Interviewer: A tryptophan on one of the target's helices sits in the middle of this site. The target is a bacterial SnoaL-like domain-containing protein, and the binder is a nanobody, numbered sequentially along its chain.

Target: MSSEQFAYKPGTEAFFNIVMEGLKGEVDTDNYWEAVDENAVFEFMYNIPGFANKIEGRQAYMDWFAGYSAVLDSADGLRVYKDADKHAVILEYAVHGVVPSTGKKYDNNFCSIAILKNRKIVHWYDYMDTMAVMLSNTPEDKK

Starting nanobody: DVQLVESGGGLVQPGGSLRLSCAASESTDNDYRSAWYRQGPGEQRELVAVILIFGVIKYADSVKGRFTISRDNAKNMVYLLMSNLRPEDTAVYYCNRNNKEPWGQGTQVTVSS

Computed backbone of the complex, before any changes:
Amino acid sequence: MSSEQFAYKPGTEAFFNIVMEGLKGEVDTDNYWEAVDENAVFEFMYNIPGFANKIEGRQAYMDWFAGYSAVLDSADGLRVYKDADKHAVILEYAVHGVVPSTGKKYDNNFCSIAILKNRKIVHWYDYMDTMAVMLSNTPEDKK
Amino acid sequence: DVQLVESGGGLVQPGGSLRLSCAASESTDNDYRSAWYRQGPGEQRELVAVILIFGVIKYADSVKGRFTISRDNAKNMVYLLMSNLRPEDTAVYYCNRNNKEPWGQGTQVTVSS
């Protein structure tokens, strides 16, 4: 993998750091992509027209994330809940940024569920505020 | 299995313009990456332009300011508007969705006097 494909904004690293803090003790690495199984499935448990709701595979998710990473400026508000019997970690957190195409502020609260197998993420479920996405992606005169 | 069909290529003089179209055989509402690539004779296929989620657009340095990628979700179309064409833009142009195979046959663009 070339170094150009790893050049993320500081806000993107803040997101990776908050997730890796939430997974502390559950994975064997401090690198987000190394913690993700090659065949991991990412499901966005919401339906926004024009947005994907399921991404299969680590590489496909990296391709999807390239667009999302341009939005992110920071992340905070981590709360962590663990279910040892199901090998699940639930992460609550907030993200903050700006949508490049509209110039509008984007703030969202997430509940993300990481399913772990062999100390790697094999499935990820995202729940969030769909109105935050819709409003930030709407031209300014709709405010 | 969405099939993508490129069109709009042709022979054009230097400085001219062309608009390439990429038609999807089925709805692509869940696309997170739509891209144009090109491959010149004896060359590797190279990324020309990409539209990502949240309207993030990137161009190869060689085409910045001359090419414009756009998308019409209602028509399941992705376009590449090429302006101020140069002989080095001569290539077969391919569209691609989500970095998935198979690649289509592409559309030939030839820039020559």

What surrounds that tryptophan?

Designer: W64 shares its helix with D63, A66, G67 and Y68, and a target loop from P49 to N53 lies nearby. Every structure and outcome here is a model's prediction, not a measurement. Each design is compared with the parent, the best design so far.

Interviewer: Take N30W with I53A. The binder's N30, in CDR1, rests on target A52, and its I53, in CDR2, on W64, G67 and Y68. Is this a predicted improvement or a regression?

Designer: An improvement, and it becomes the parent. W30 hydrogen-bonds to the target's G50 backbone and lies against G50, F51, A52 and W64, while the alanine keeps only W64. The broad ring may add useful surface, or the alanine may ease crowding; the pair doesn't tell us which.

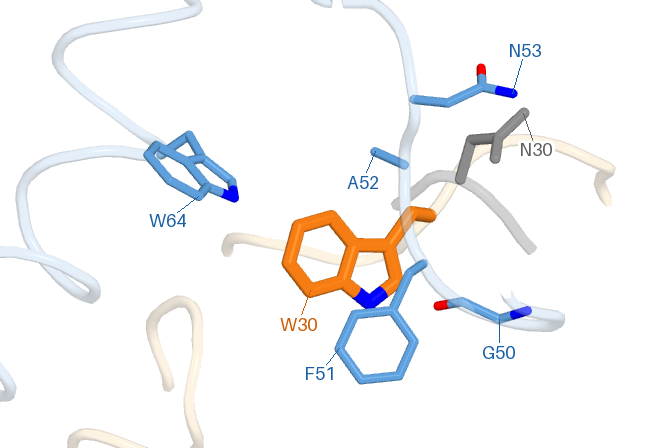
N30W beside target G50, F51, A52 and W64, with the old side chain gray, the new one orange and the target's residues blue. Each close-up shows one of several predicted models, with close polar atoms joined by dashes; only those that persist from model to model count as bonds in the text.

Interviewer: Now F54I with V56Q, both in CDR2. F54 contacts target W64, Y68, V71 and N137, with a backbone hydrogen bond to S101, and V56 covers G67 and A70. Verdict?

Designer: Predicted to be highly detrimental, with no reliable binding pose. Losing the ring could be responsible, as could putting a polar amide against small nonpolar residues.

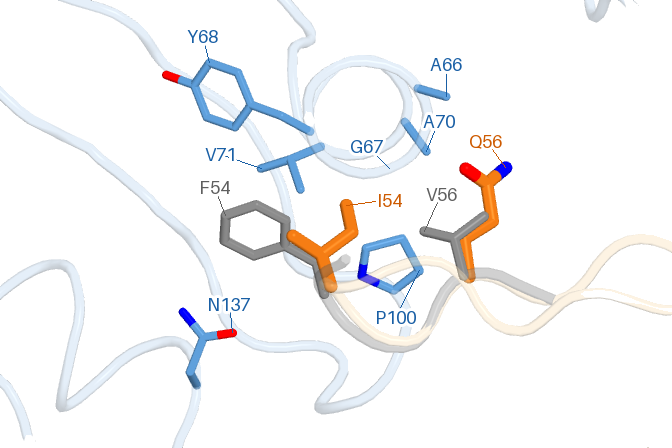
F54I and V56Q laid onto the parent's pose, near target G67, Y68, A70 and V71.

Interviewer: The binder's K58 leans on target F6, and N99, in CDR3, hydrogen-bonds to D63. True or false: K58E with N99A weakens predicted binding.

Designer: True, and greatly. E58 only grazes F6, A99 has no lasting contact, and W30 leaves the target loop, although binder D31 picks up A52. Alanine cannot donate the side-chain hydrogen bond, and glutamate suits an aromatic face less than lysine does, so either may contribute.

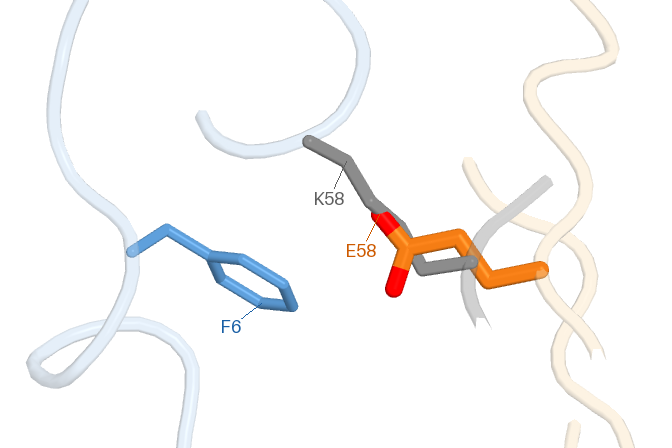
K58E next to target F6.

Interviewer: Y32, in CDR1, lies against target D63 and W64. Is Y32N likely to make the binder stickier?

Designer: No, it is predicted to be far less sticky. Asparagine keeps W64 but loses D63. The short amide probably cannot replace the broad surface that tyrosine lays against the helix.

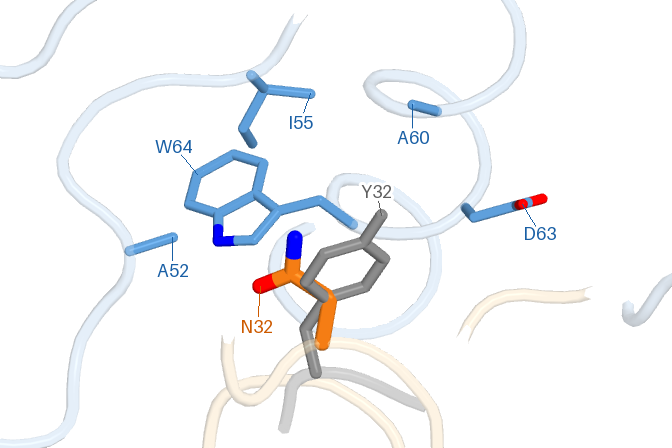
Y32N among target I55, A60, D63 and W64.

Interviewer: The binder's A53 touches only W64. Does A53L lose or gain predicted affinity?

Designer: It loses a great deal, and no dependable pose emerges. Leucine may crowd the helix, but the starting design accommodates isoleucine here, so I suspect shape or the surrounding residues matter as well as size.

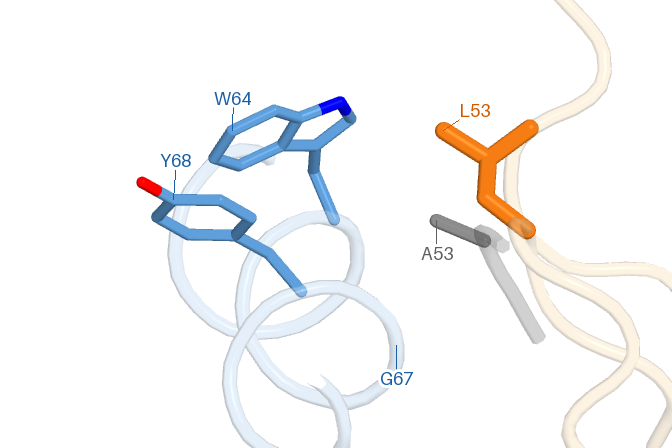
A53L facing target W64, G67 and Y68.

Interviewer: Could A53P with N98F boost binding? The alanine sits on W64, and N98, in CDR3, just brushes D63.

Designer: No, predicted binding falls steeply, and the nanobody cannot be placed with confidence. Proline may distort CDR2, or phenylalanine may fit poorly beside the target's acid.

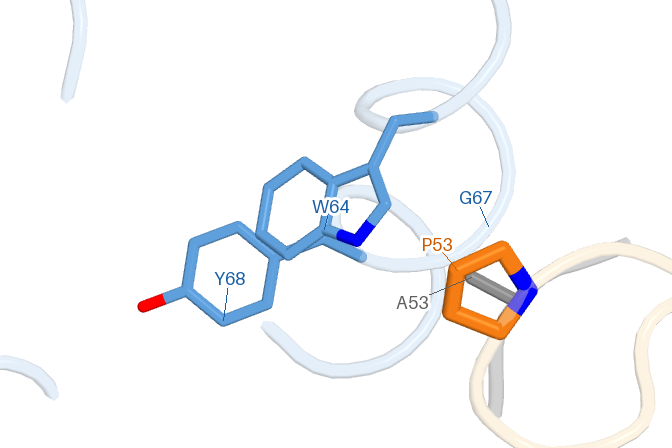
A53P near target W64, G67 and Y68.

Interviewer: Consider Y32L with N98Q. The binder's Y32 meets D63 and W64, and N98 lightly touches D63. Improvement or regression?

Designer: A large predicted regression, with a shifted pose. L32 merely skims target A52 and W64, and Q98 finds no steady partner. W30 loses A52, and N99 loses its hydrogen bond to D63. That fits a need for tyrosine's ring, though N98Q may share the blame.

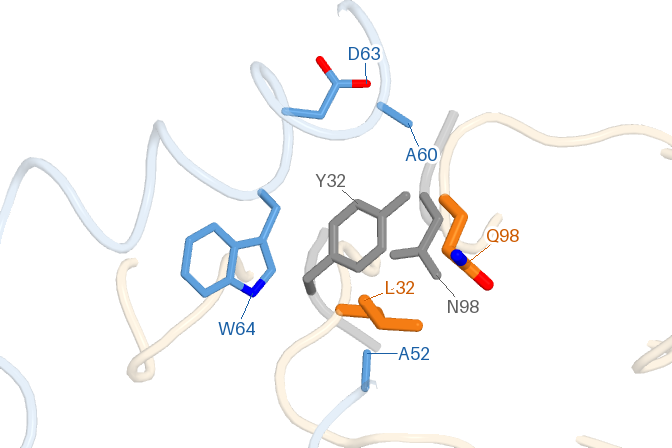
Y32L and N98Q around target A52, A60, D63 and W64.

Interviewer: What is the verdict on F54I alone? Again, the ring contacts W64, Y68, V71 and N137, and the backbone bonds to S101.

Designer: Strongly detrimental in the prediction, leaving no trustworthy pose. So this substitution does the damage even without V56Q. Isoleucine is also hydrophobic, which suggests the pocket needs a flat ring's reach and shape.

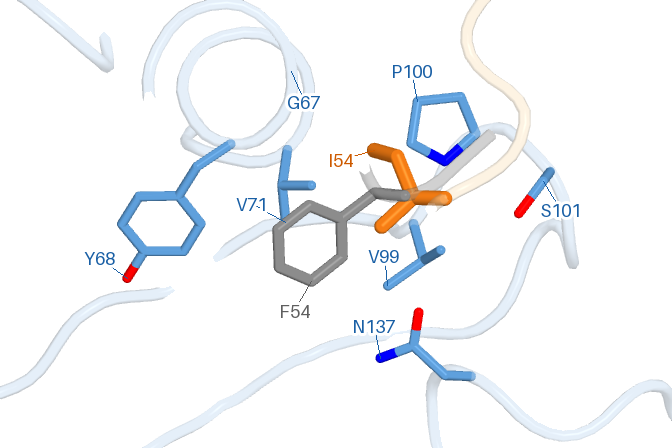
F54I laid onto the parent's pose, among target Y68, V71, S101 and N137.

Interviewer: F54Y with G55T changes that same ring and the neighboring glycine, which hardly touches target S101. True or false: predicted binding weakens.

Designer: False, it strengthens, and this becomes the parent. Y54 keeps Y68, V71, N137 and the backbone bond, though not W64. T55 now rests on S101, and Y32 regains a starting contact with target I55. Tyrosine preserves the ring while threonine adds surface, but I can't divide the credit.

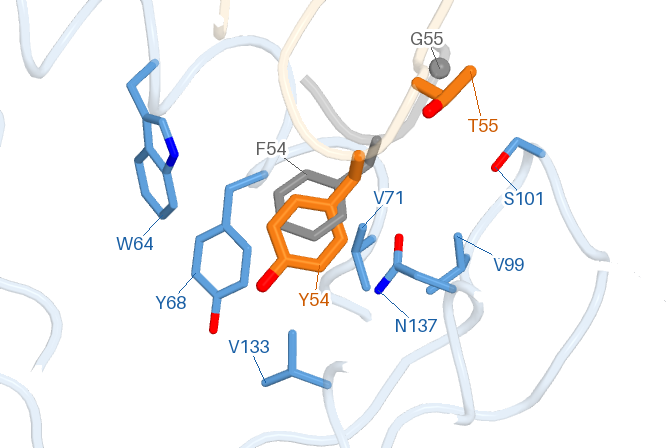
F54Y and G55T near target Y68, V71, S101 and N137.

Interviewer: The binder's L52 covers target A66 and G67, and Y54 sits against Y68, V71 and N137, bonding to S101. Is L52N with Y54V likely to be stickier?

Designer: No, likely far less sticky, with no convincing pose predicted. Valine removes the ring, as isoleucine does, and asparagine puts a polar group on a nonpolar patch. Either could be enough.

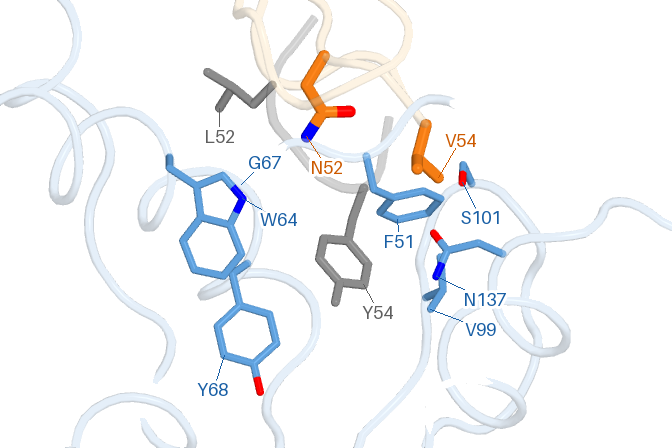
Y54V and L52N laid onto the parent's pose, near target W64, G67, Y68 and N137.

Interviewer: In this parent, W30 makes only glancing contact with target G50, F51 and A52. Does W30Q lose or gain affinity?

Designer: It gains predicted affinity and becomes the parent. Q30 hydrogen-bonds to the backbone of target F51 and N53 and rests on A52. Binder D29 now meets P49 and bonds to the G50 backbone, while Y32 adds A60. A flexible amide seems to suit this exposed backbone better than a loosely seated ring.

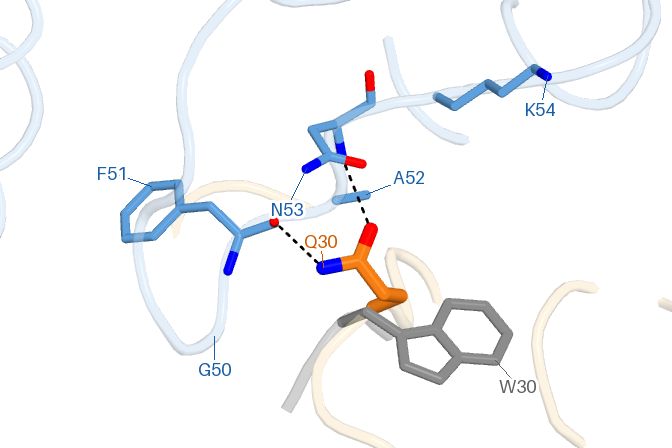
W30Q along target G50, F51, A52 and N53.

Interviewer: Could Q30N with A53L boost binding? Q30 holds those two backbone bonds and touches target A52, and the binder's A53 contacts W64.

Designer: No, it is expected to reduce binding sharply, and the pose is uncertain. A53L already does that alone, so we learn little about whether the shorter amide could serve.

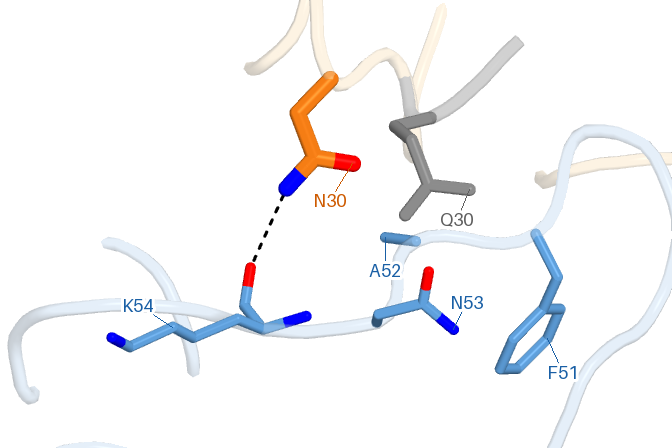
Q30N beside target F51, A52 and N53.

Interviewer: Take D29V with K58W. The binder's D29 touches P49 and bonds to the G50 backbone, and K58 lies on F6. Improvement or regression?

Designer: A severe predicted regression, without a credible pose. Valine has no polar side chain to offer the loop, and tryptophan may be too bulky beside F6, but neither is isolated.

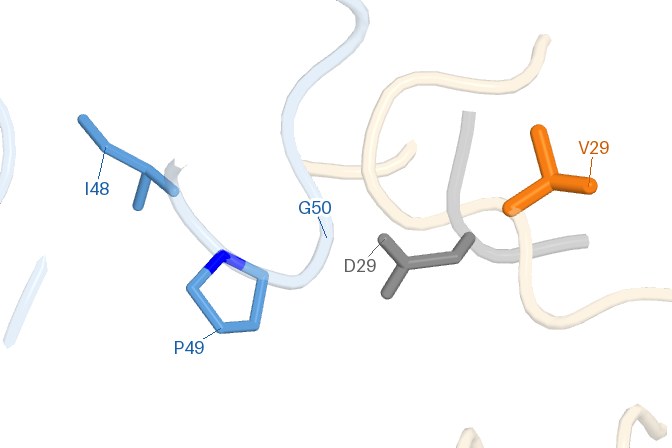
D29V laid onto the parent's pose, by target I48, P49 and G50.

Interviewer: R33, in CDR1, rests against target D63, and L52 against A66 and G67. Verdict on R33K with L52F?

Designer: Detrimental to predicted binding, though less drastically than the other losses. K33 forms a salt bridge with D63, and F52 reaches F6, D63 and A66. But the pose shifts: D29 loses its loop contacts, and Q30 trades its backbone bond to F51 for one to A52. The new contacts may come at the expense of the fit along the loop.

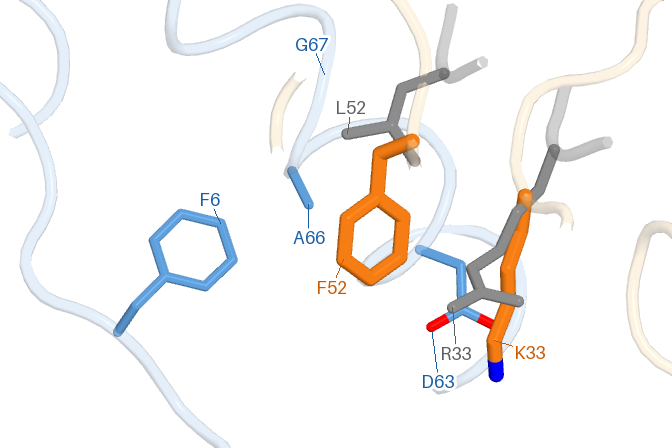
L52F and R33K near target F6, D63, A66 and G67.

Interviewer: The binder's L52 sits on A66 and G67, and N98 grazes D63. True or false: L52P with N98V weakens predicted binding.

Designer: True, by a wide margin, and no pose is well supported. Proline may bend CDR2 and give up leucine's reach, while valine removes an amide near D63. Their effects can't be separated.

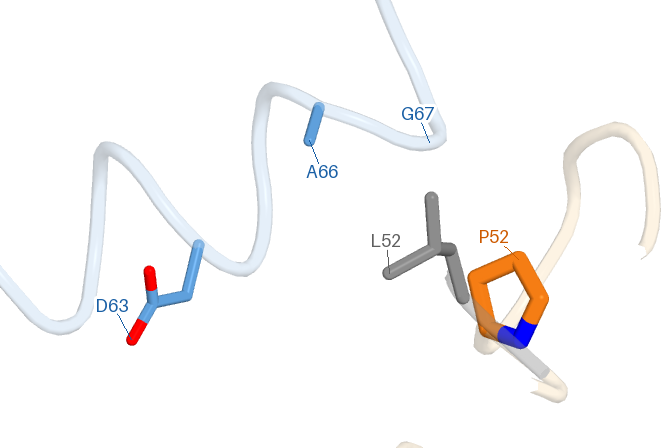
L52P laid onto the parent's pose, near target D63, A66 and G67.

Interviewer: Which design comes out best overall?

Designer: The one carrying N30Q, I53A, F54Y and G55T relative to the start. It is predicted to bind far better than the starting nanobody, with a confidently modelled interface.

Its sequence is: DVQLVESGGGLVQPGGSLRLSCAASESTDQDYRSAWYRQGPGEQRELVAVILAYTVIKYADSVKGRFTISRDNAKNMVYLLMSNLRPEDTAVYYCNRNNKEPWGQGTQVTVSS

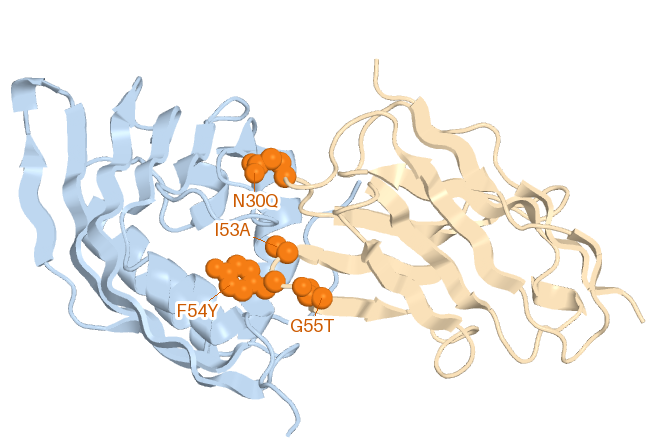
The final complex, with the target pale blue, the binder pale orange and the side chains that differ from the start as orange spheres.

Interviewer: So what does this target want from a binder?

Designer: The predictions favor two aromatic anchors: tyrosine at binder position 32, against D63 and W64, and phenylalanine or tyrosine at 54, against Y68, V71 and N137. They favor glutamine at 30 for the target's loop backbone, and alanine over leucine at 53, facing W64.

With less certainty, since these change only in pairs, they favor D29 by the loop, T55 on S101, nonpolar L52 and V56 on the helix, K58 on F6, and R33, N98 and N99 around D63. They argue against replacing either anchor with a smaller, nonaromatic side chain, probably against proline in CDR2, and against gaining contacts at the cost of the hydrogen bonds to the target loop.